The target is peptidase inhibitor family I36 protein.

Target sequence: MKLRMWPLCAVSALAMLFPVTAAQAAPAAAAPACPGGSVCFYSGSDYSGKSWEWTANSGYRDLPPALHDHVGSFVANTDACFIAYQPTEKRAVHNGDWRRDYRGDFGGRMDGVGPGHC

Starting nanobody, numbered sequentially along its chain: EVQLLESGGGEVQPGGSLRLSCAASGFTFSASFLSWYRQAPGKQREWVSTIFNTGGTGYAESVKGRFTISRDNAKNTLYLQMSSLRAEDTAVYYCATLLSRQRQIFIPSYYDYWGQGTLVTVKP

Predicted starting complex, target first:
């Protein structure tokens, strides 16, 4: 008669009420530091993939081959002019600007960068 | 035979104006990117301006607002209108064509053809 007073099933079910303890995903990695006077470009979104740092005092530069039409994200710590060559189009970028997902925007067609506002 | 011939250089007072021309032949002018470069004594050749085949333009920061690049595809001629000239604008000015590597406009060795240059001197 003591066995009928033993609702074992209820206790076992309680353990399944902690479905997702864990492992809160590790905190998203911060973007790498981008120096003042620079724009930091990335081929992937969220500052991932191939990276390239451009400094404004280096003047106008063509993007490296990995980034032509393939800027997925950027951080701008200076004013800059982003340029598509064919067809020609420019975008002014300001100190403090950033995009975590730029591939579907101008990052999908840009070829060069220069200092200033265009 | 490809030819690029610059003209319009000379001496000018500070604040003055000059118009450079580059007469071109022997290639498909309308399909090219066209650039002006300059070389001051003792310095490396530097980019001044580009006009793309679509008519879009770019300028070095040191000349922006003072120089205007243009092209006339009917006459196969590239122009550089220079105004508010300064002593630091003194240089030999070259025109150049970019036909094959149109993703790389700031590398002089990638330009297919160069003119002989025209001297611009801004007197003190």
């Amino acid at each position: 008669m003591k066995l009928r007073m033993w609702p074992l099933c209820a206790v076992s079910a309680l353990a399944m009420l902690f479905p997702v303890t864990a492992a809160q995903a590790a905190p998203a990695a911060a973007a790498p530091a981008c120096p003042g006077g620079s724009v930091c470009f990335y081929s992937g979104s969220d500052y991932s993939g191939k990276s390239w740092e451009w400094t404004a005092n280096s003047g106008y530069r063509d993007l490296p081959p990995a980034l032509h039409d393939h800027v997925g994200s950027f951080v701008a710590n200076t004013d800059a002019c982003f340029i598509a060559y064919q067809p020609t189009e420019k975008r002014a970028v300001h100190n403090g600007d950033w995009r975590r997902d730029y591939r579907g925007d101008f990052g999908g067609r840009m070829d060069g960068v220069g200092p200033g506002h265009c | 035979e490809v030819q690029l011939l610059e003209s319009g250089g000379g001496e000018v007072q500070p604040g003055g104006s000059l118009r450079l021309s580059c007469a071109a032949s022997g290639f498909t002018f309308s399909a090219s990117f066209l650039s002006w470069y300059r070389q001051a004594p003792g310095k490396q050749r530097e980019w001044v301006s580009t006009i793309f085949n679509t008519g879009g333009t770019g300028y070095a920061e040191s000349v922006k607002g003072r120089f205007t690049i243009s092209r006339d595809n009917a006459k196969n001629t590239l122009y550089l209108q220079m105004s508010s000239l300064r002593a630091e604008d003194t240089a030999v000015y070259y025109c150049a064509t970019l036909l094959s590597r149109q993703r790389q406009i700031f590398i002089p060795s990638y330009y297919d053809y160069w003119g002989q240059g025209t001297l611009v001197t801004v007197k003190p």

All structures and binding outcomes here are computed predictions, not measurements.

Q: What's the verdict on the binder edit I105T?

A: Unfavourable, with much weaker predicted binding. In the starting design, I105 in the CDR3 loop rests against target Y85 and makes a backbone hydrogen bond to target D62. Threonine is also branched, but smaller and more polar, so it may cover the tyrosine ring poorly. The variant has no reliable pose to confirm this.

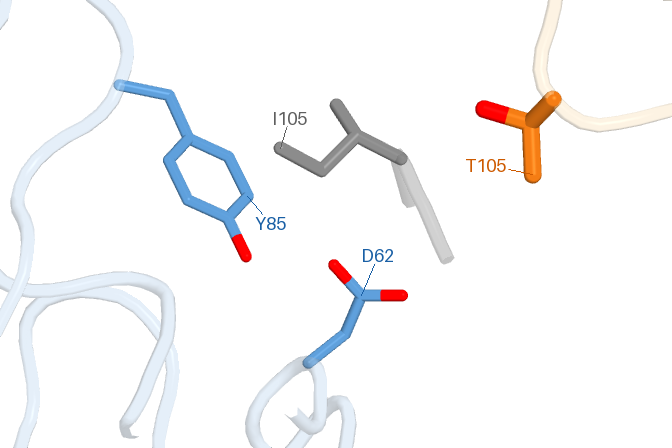
I105T laid onto the earlier design's pose, with the old side chain gray, the new one orange, and target D62 and Y85 blue. Here and below, any dashes link polar atoms that lie close in one sampled model; the text counts only contacts that most of the models share.

Q: Can you tell me whether I105Y affects binding?

A: It seems to: predicted binding weakens sharply. Tyrosine puts a broad ring where the compact isoleucine meets target Y85. Crowding is a plausible cause, though the variant cannot be placed on the target with confidence.

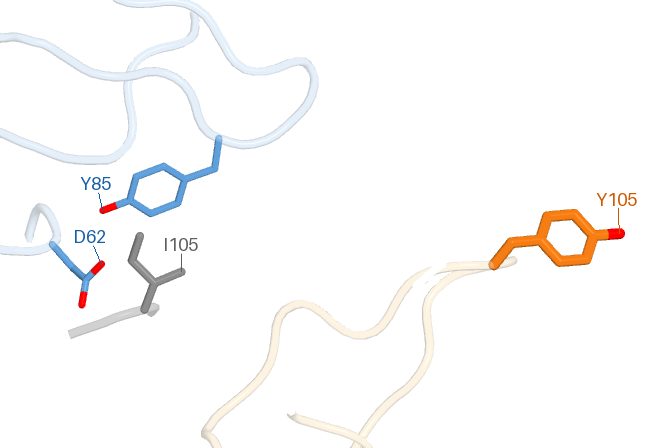
I105Y overlaid on the earlier pose, beside target D62 and Y85.

Q: Does I105L compromise recognition of the target?

A: Yes, predicted recognition suffers, though less than with threonine or tyrosine. The pose is again uncertain. Leucine matches isoleucine in size and greasiness but branches one carbon further out, which suggests that shape matters beside target Y85.

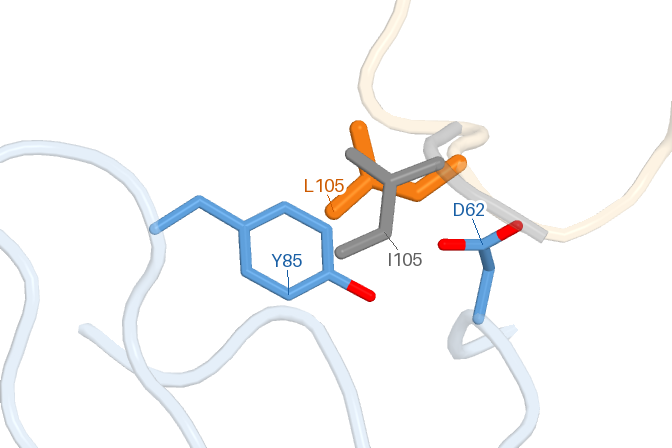
I105L, shown with target D62 and Y85.

Q: Up, down, or flat: binding after I105R?

A: Far down in the prediction, with no dependable pose. Arginine could in principle pair with target D62, but its long, charged side chain is probably a poor substitute for isoleucine against target Y85.

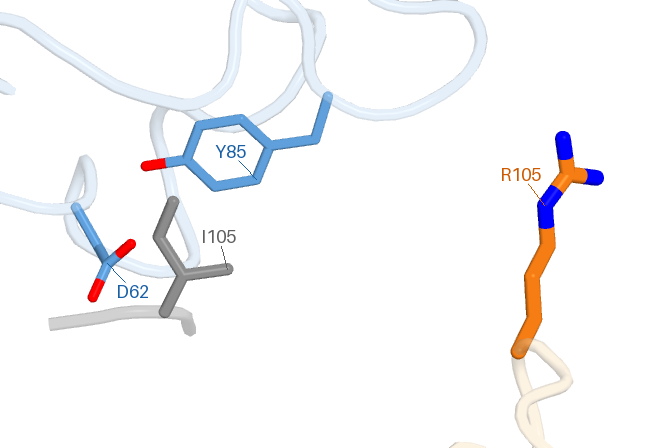
I105R placed on the earlier pose, near target D62 and Y85.

Q: What's the verdict on F106K?

A: Unfavourable: binding is predicted to be much weaker. In CDR3, F106 lies against target Y60, R61 and D62, with a backbone hydrogen bond to D62. Lysine gives up the flat ring and may bring positive charge near target R61, although its actual contacts are unresolved. The starting design remains the running best.

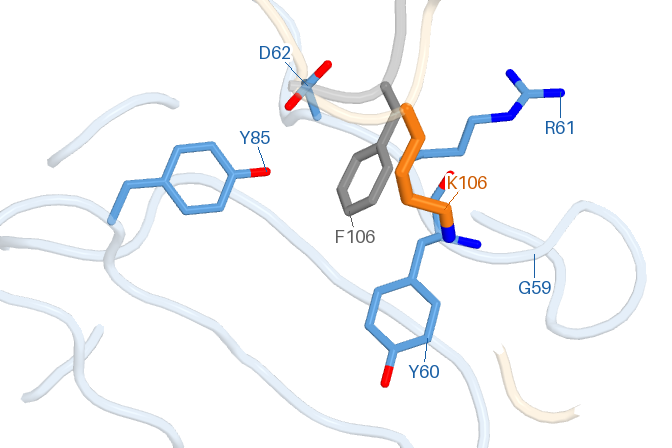
F106K laid onto the earlier pose, with target Y60, R61, D62 and Y85.

Q: Does Y59R affect how the binder binds the target?

A: It seems to: predicted binding improves. Y59 in CDR2 only grazes target Y60. The arginine sits near target K90, a like charge that would hardly explain a gain. The benefit may instead come from the neighbouring framework: binder A60 now packs against target Y60, binder E61 makes a backbone hydrogen bond to that tyrosine, and binder K64 hydrogen-bonds to the backbone of target C118. Y59R is carried forward.

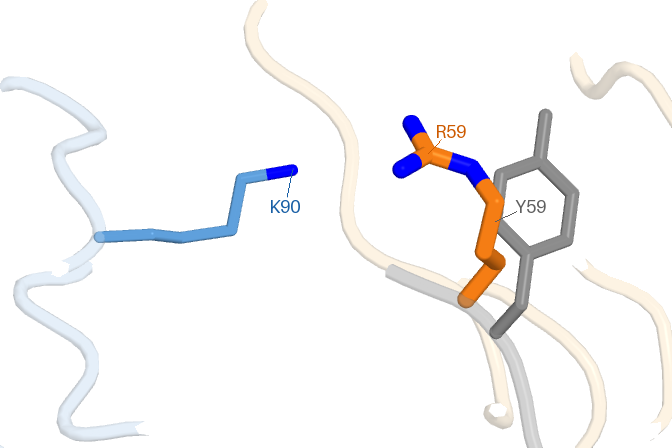
Y59R, shown with target K90.

Q: Does adding G58L compromise recognition of the target?

A: No, predicted recognition improves greatly. G58 in CDR2 has no side chain and no consistent contact, whereas leucine nestles against target I83, Y85, T88 and K90. It probably fills vacant space and buries the nonpolar parts of those residues. Meanwhile, binder F52 trades target T88 for Q86, and binder A60 loses its packing with target Y60. The running best is now G58L/Y59R.

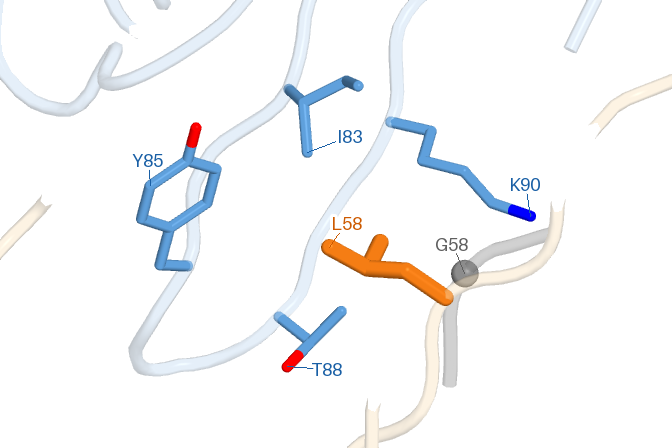
G58L among target I83, Y85, T88 and K90.

Q: Up, down, or flat: binding after F106I?

A: Steeply down, as modelled. In the running best, F106 also reaches target Y85. Isoleucine keeps the contacts with target Y60, R61 and D62 but misses Y85, and binder L58 loses its packing against target Y85 and T88.

Elsewhere, binder F33 picks up target Y85, binder F52 moves from target Q86 to T88, and binder T54 hydrogen-bonds to that threonine. These shifts apparently do not compensate, suggesting that position 106 needs the ring's reach as well as its hydrophobicity.

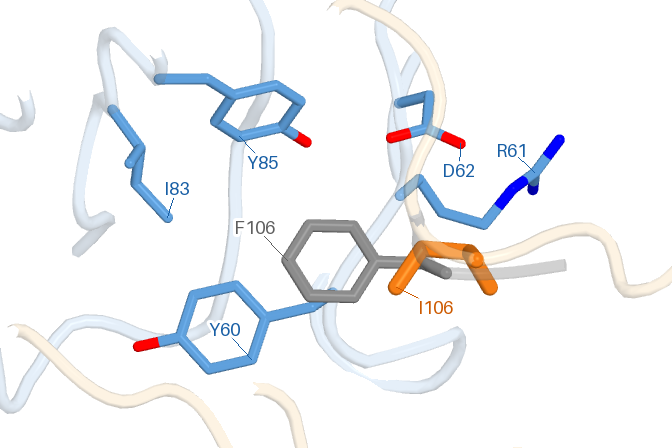
F106I with target Y60, R61, D62, I83 and Y85.

Q: What's the verdict on R103K?

A: Neutral. Predicted binding is about the same. R103 in CDR3 forms salt bridges with target D69 and D111, leans on target H68 and Y85, and makes a backbone hydrogen bond to H68. Lysine, also long and positive, preserves all of this and adds packing against target D111. The running best keeps arginine.

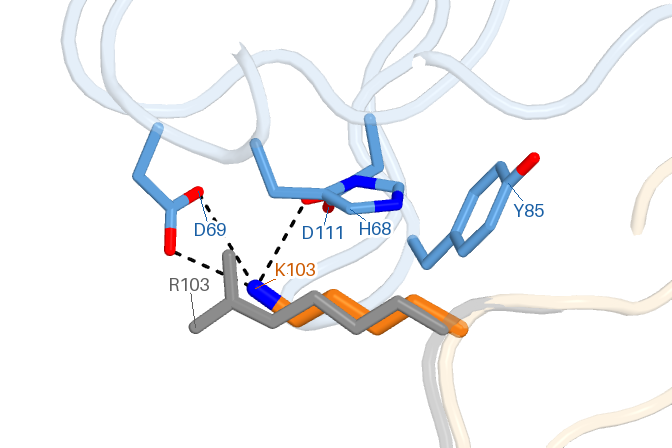
R103K with target H68, D69, Y85 and D111.

Q: Can you tell me whether R103H affects binding?

A: It doesn't appear to in the prediction. Histidine, shorter and mostly uncharged, retains only the packing against target H68. The contacts don't explain why losing the rest costs so little, though salt bridges can give small net gains when water competes for the charges. The edit is not kept.

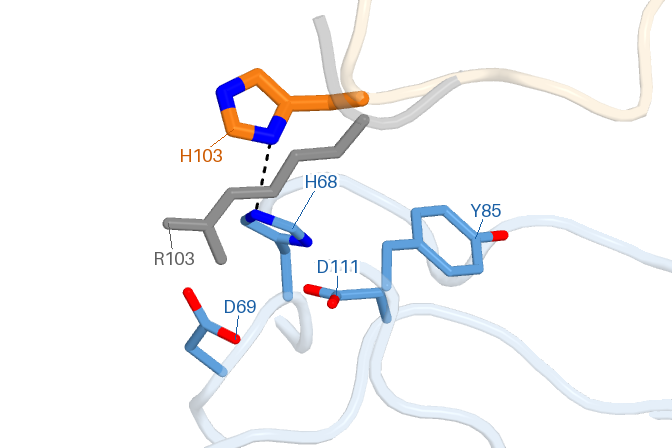
R103H beside target H68, D69, Y85 and D111.

Q: Does F52H compromise recognition of the target?

A: Yes, recognition is predicted to weaken. F52 in CDR2 sits against target Y85 and Q86, while histidine keeps only Q86. The smaller, more polar ring probably sacrifices useful hydrophobic contact with the tyrosine, so phenylalanine stays.

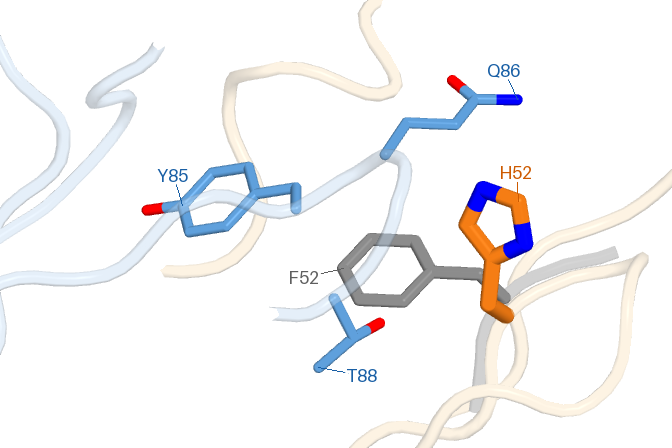
F52H with target Y85, Q86 and T88.

Q: Up, down, or flat: binding after R103Y?

A: Roughly flat, as computed. Tyrosine touches only target H68, the salt bridges disappear, and binder Q104 loses its hydrogen bond to that histidine. Together with R103H, this suggests that positive charge is optional here. G58L/Y59R remains the running best.

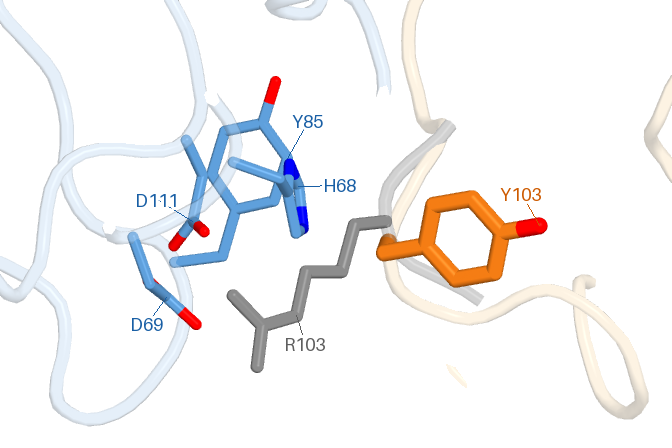
R103Y near target H68, D69, Y85 and D111.

Q: What's the verdict on I107N?

A: Favourable: predicted binding improves. This CDR3 position only brushes target D62, before and after. Binder R103 gains packing against target D111, while binder Q104 loses its hydrogen bond to target H68, so the contacts offer no clear explanation. A polar residue may simply suit a spot with so little target to pack against. I107N joins the running best.

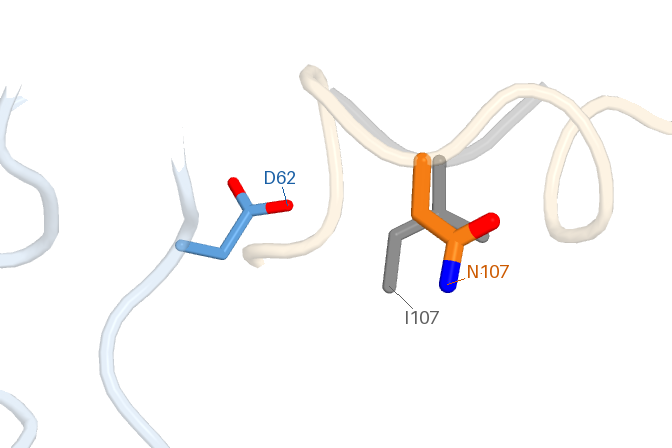
I107N, shown with target D62.

Q: Does Q102R affect how the binder binds the target?

A: Apparently not: modelled binding is essentially unchanged. Neither glutamine nor arginine at this CDR3 position keeps up any contact with the target, so the added charge probably has no partner. The edit is left out.

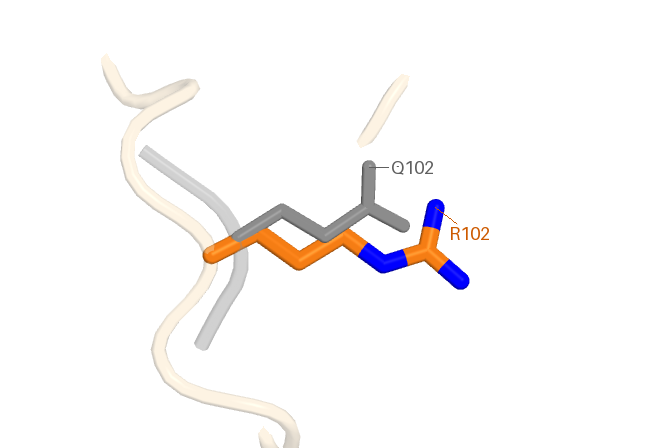
Q102R, with no target residue close enough to be drawn.

Q: Does I105W compromise recognition of the target?

A: Yes, predicted recognition is badly compromised, and no trustworthy pose emerges. Tryptophan may be too bulky for the place isoleucine occupies by target D62 and Y85. Since smaller, larger and equal-sized replacements all fare worse, a close fit to isoleucine's shape is the likeliest reading.

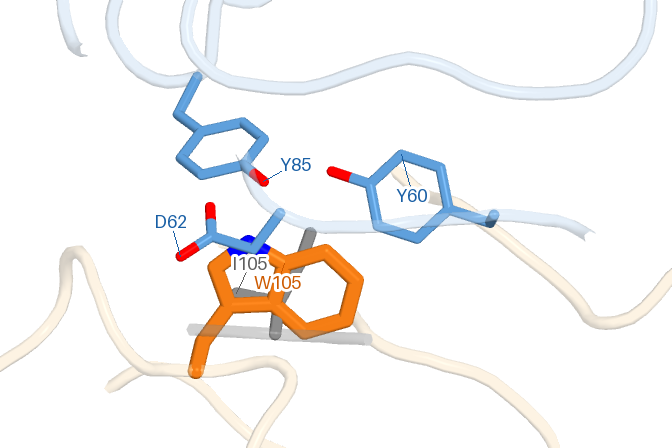
I105W with target Y60, D62 and Y85.

The best design overall is G58L/Y59R/I107N, predicted to bind far better than the start: EVQLLESGGGEVQPGGSLRLSCAASGFTFSASFLSWYRQAPGKQREWVSTIFNTGGTLRAESVKGRFTISRDNAKNTLYLQMSSLRAEDTAVYYCATLLSRQRQIFNPSYYDYWGQGTLVTVKP

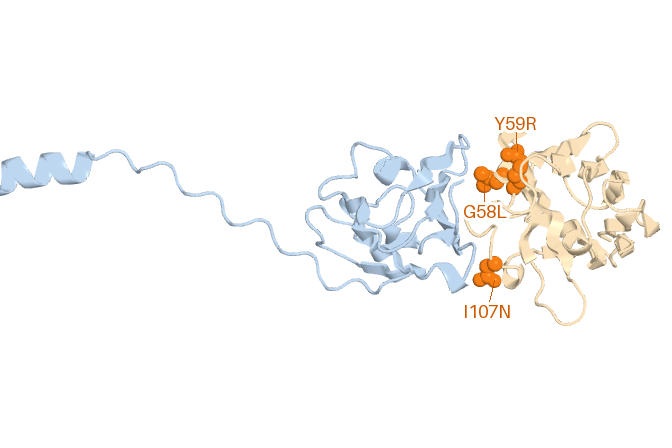
The whole final complex, with the target pale blue, the binder pale orange, and side chains that differ from the start as orange spheres.

The predictions favour a binder that fits well-shaped hydrophobic side chains around target Y85. From CDR2, that means F52 against target Y85 and Q86, and L58 across target I83, Y85, T88 and K90. From CDR3, it means isoleucine at 105 and phenylalanine at 106, both touching target Y85 and making backbone hydrogen bonds to target D62.

Around that core, the predictions favour arginine at binder position 59, perhaps through framework contacts with target Y60 and C118, and asparagine over isoleucine at 107. Binder position 103 accepts charged or aromatic side chains, all of which pack against target H68, and position 102 takes glutamine or arginine about equally well.

The binder choices to avoid, on these predictions, are glycine at 58, histidine at 52, giving up the ring at 106, and replacing I105, even with something as similar as leucine.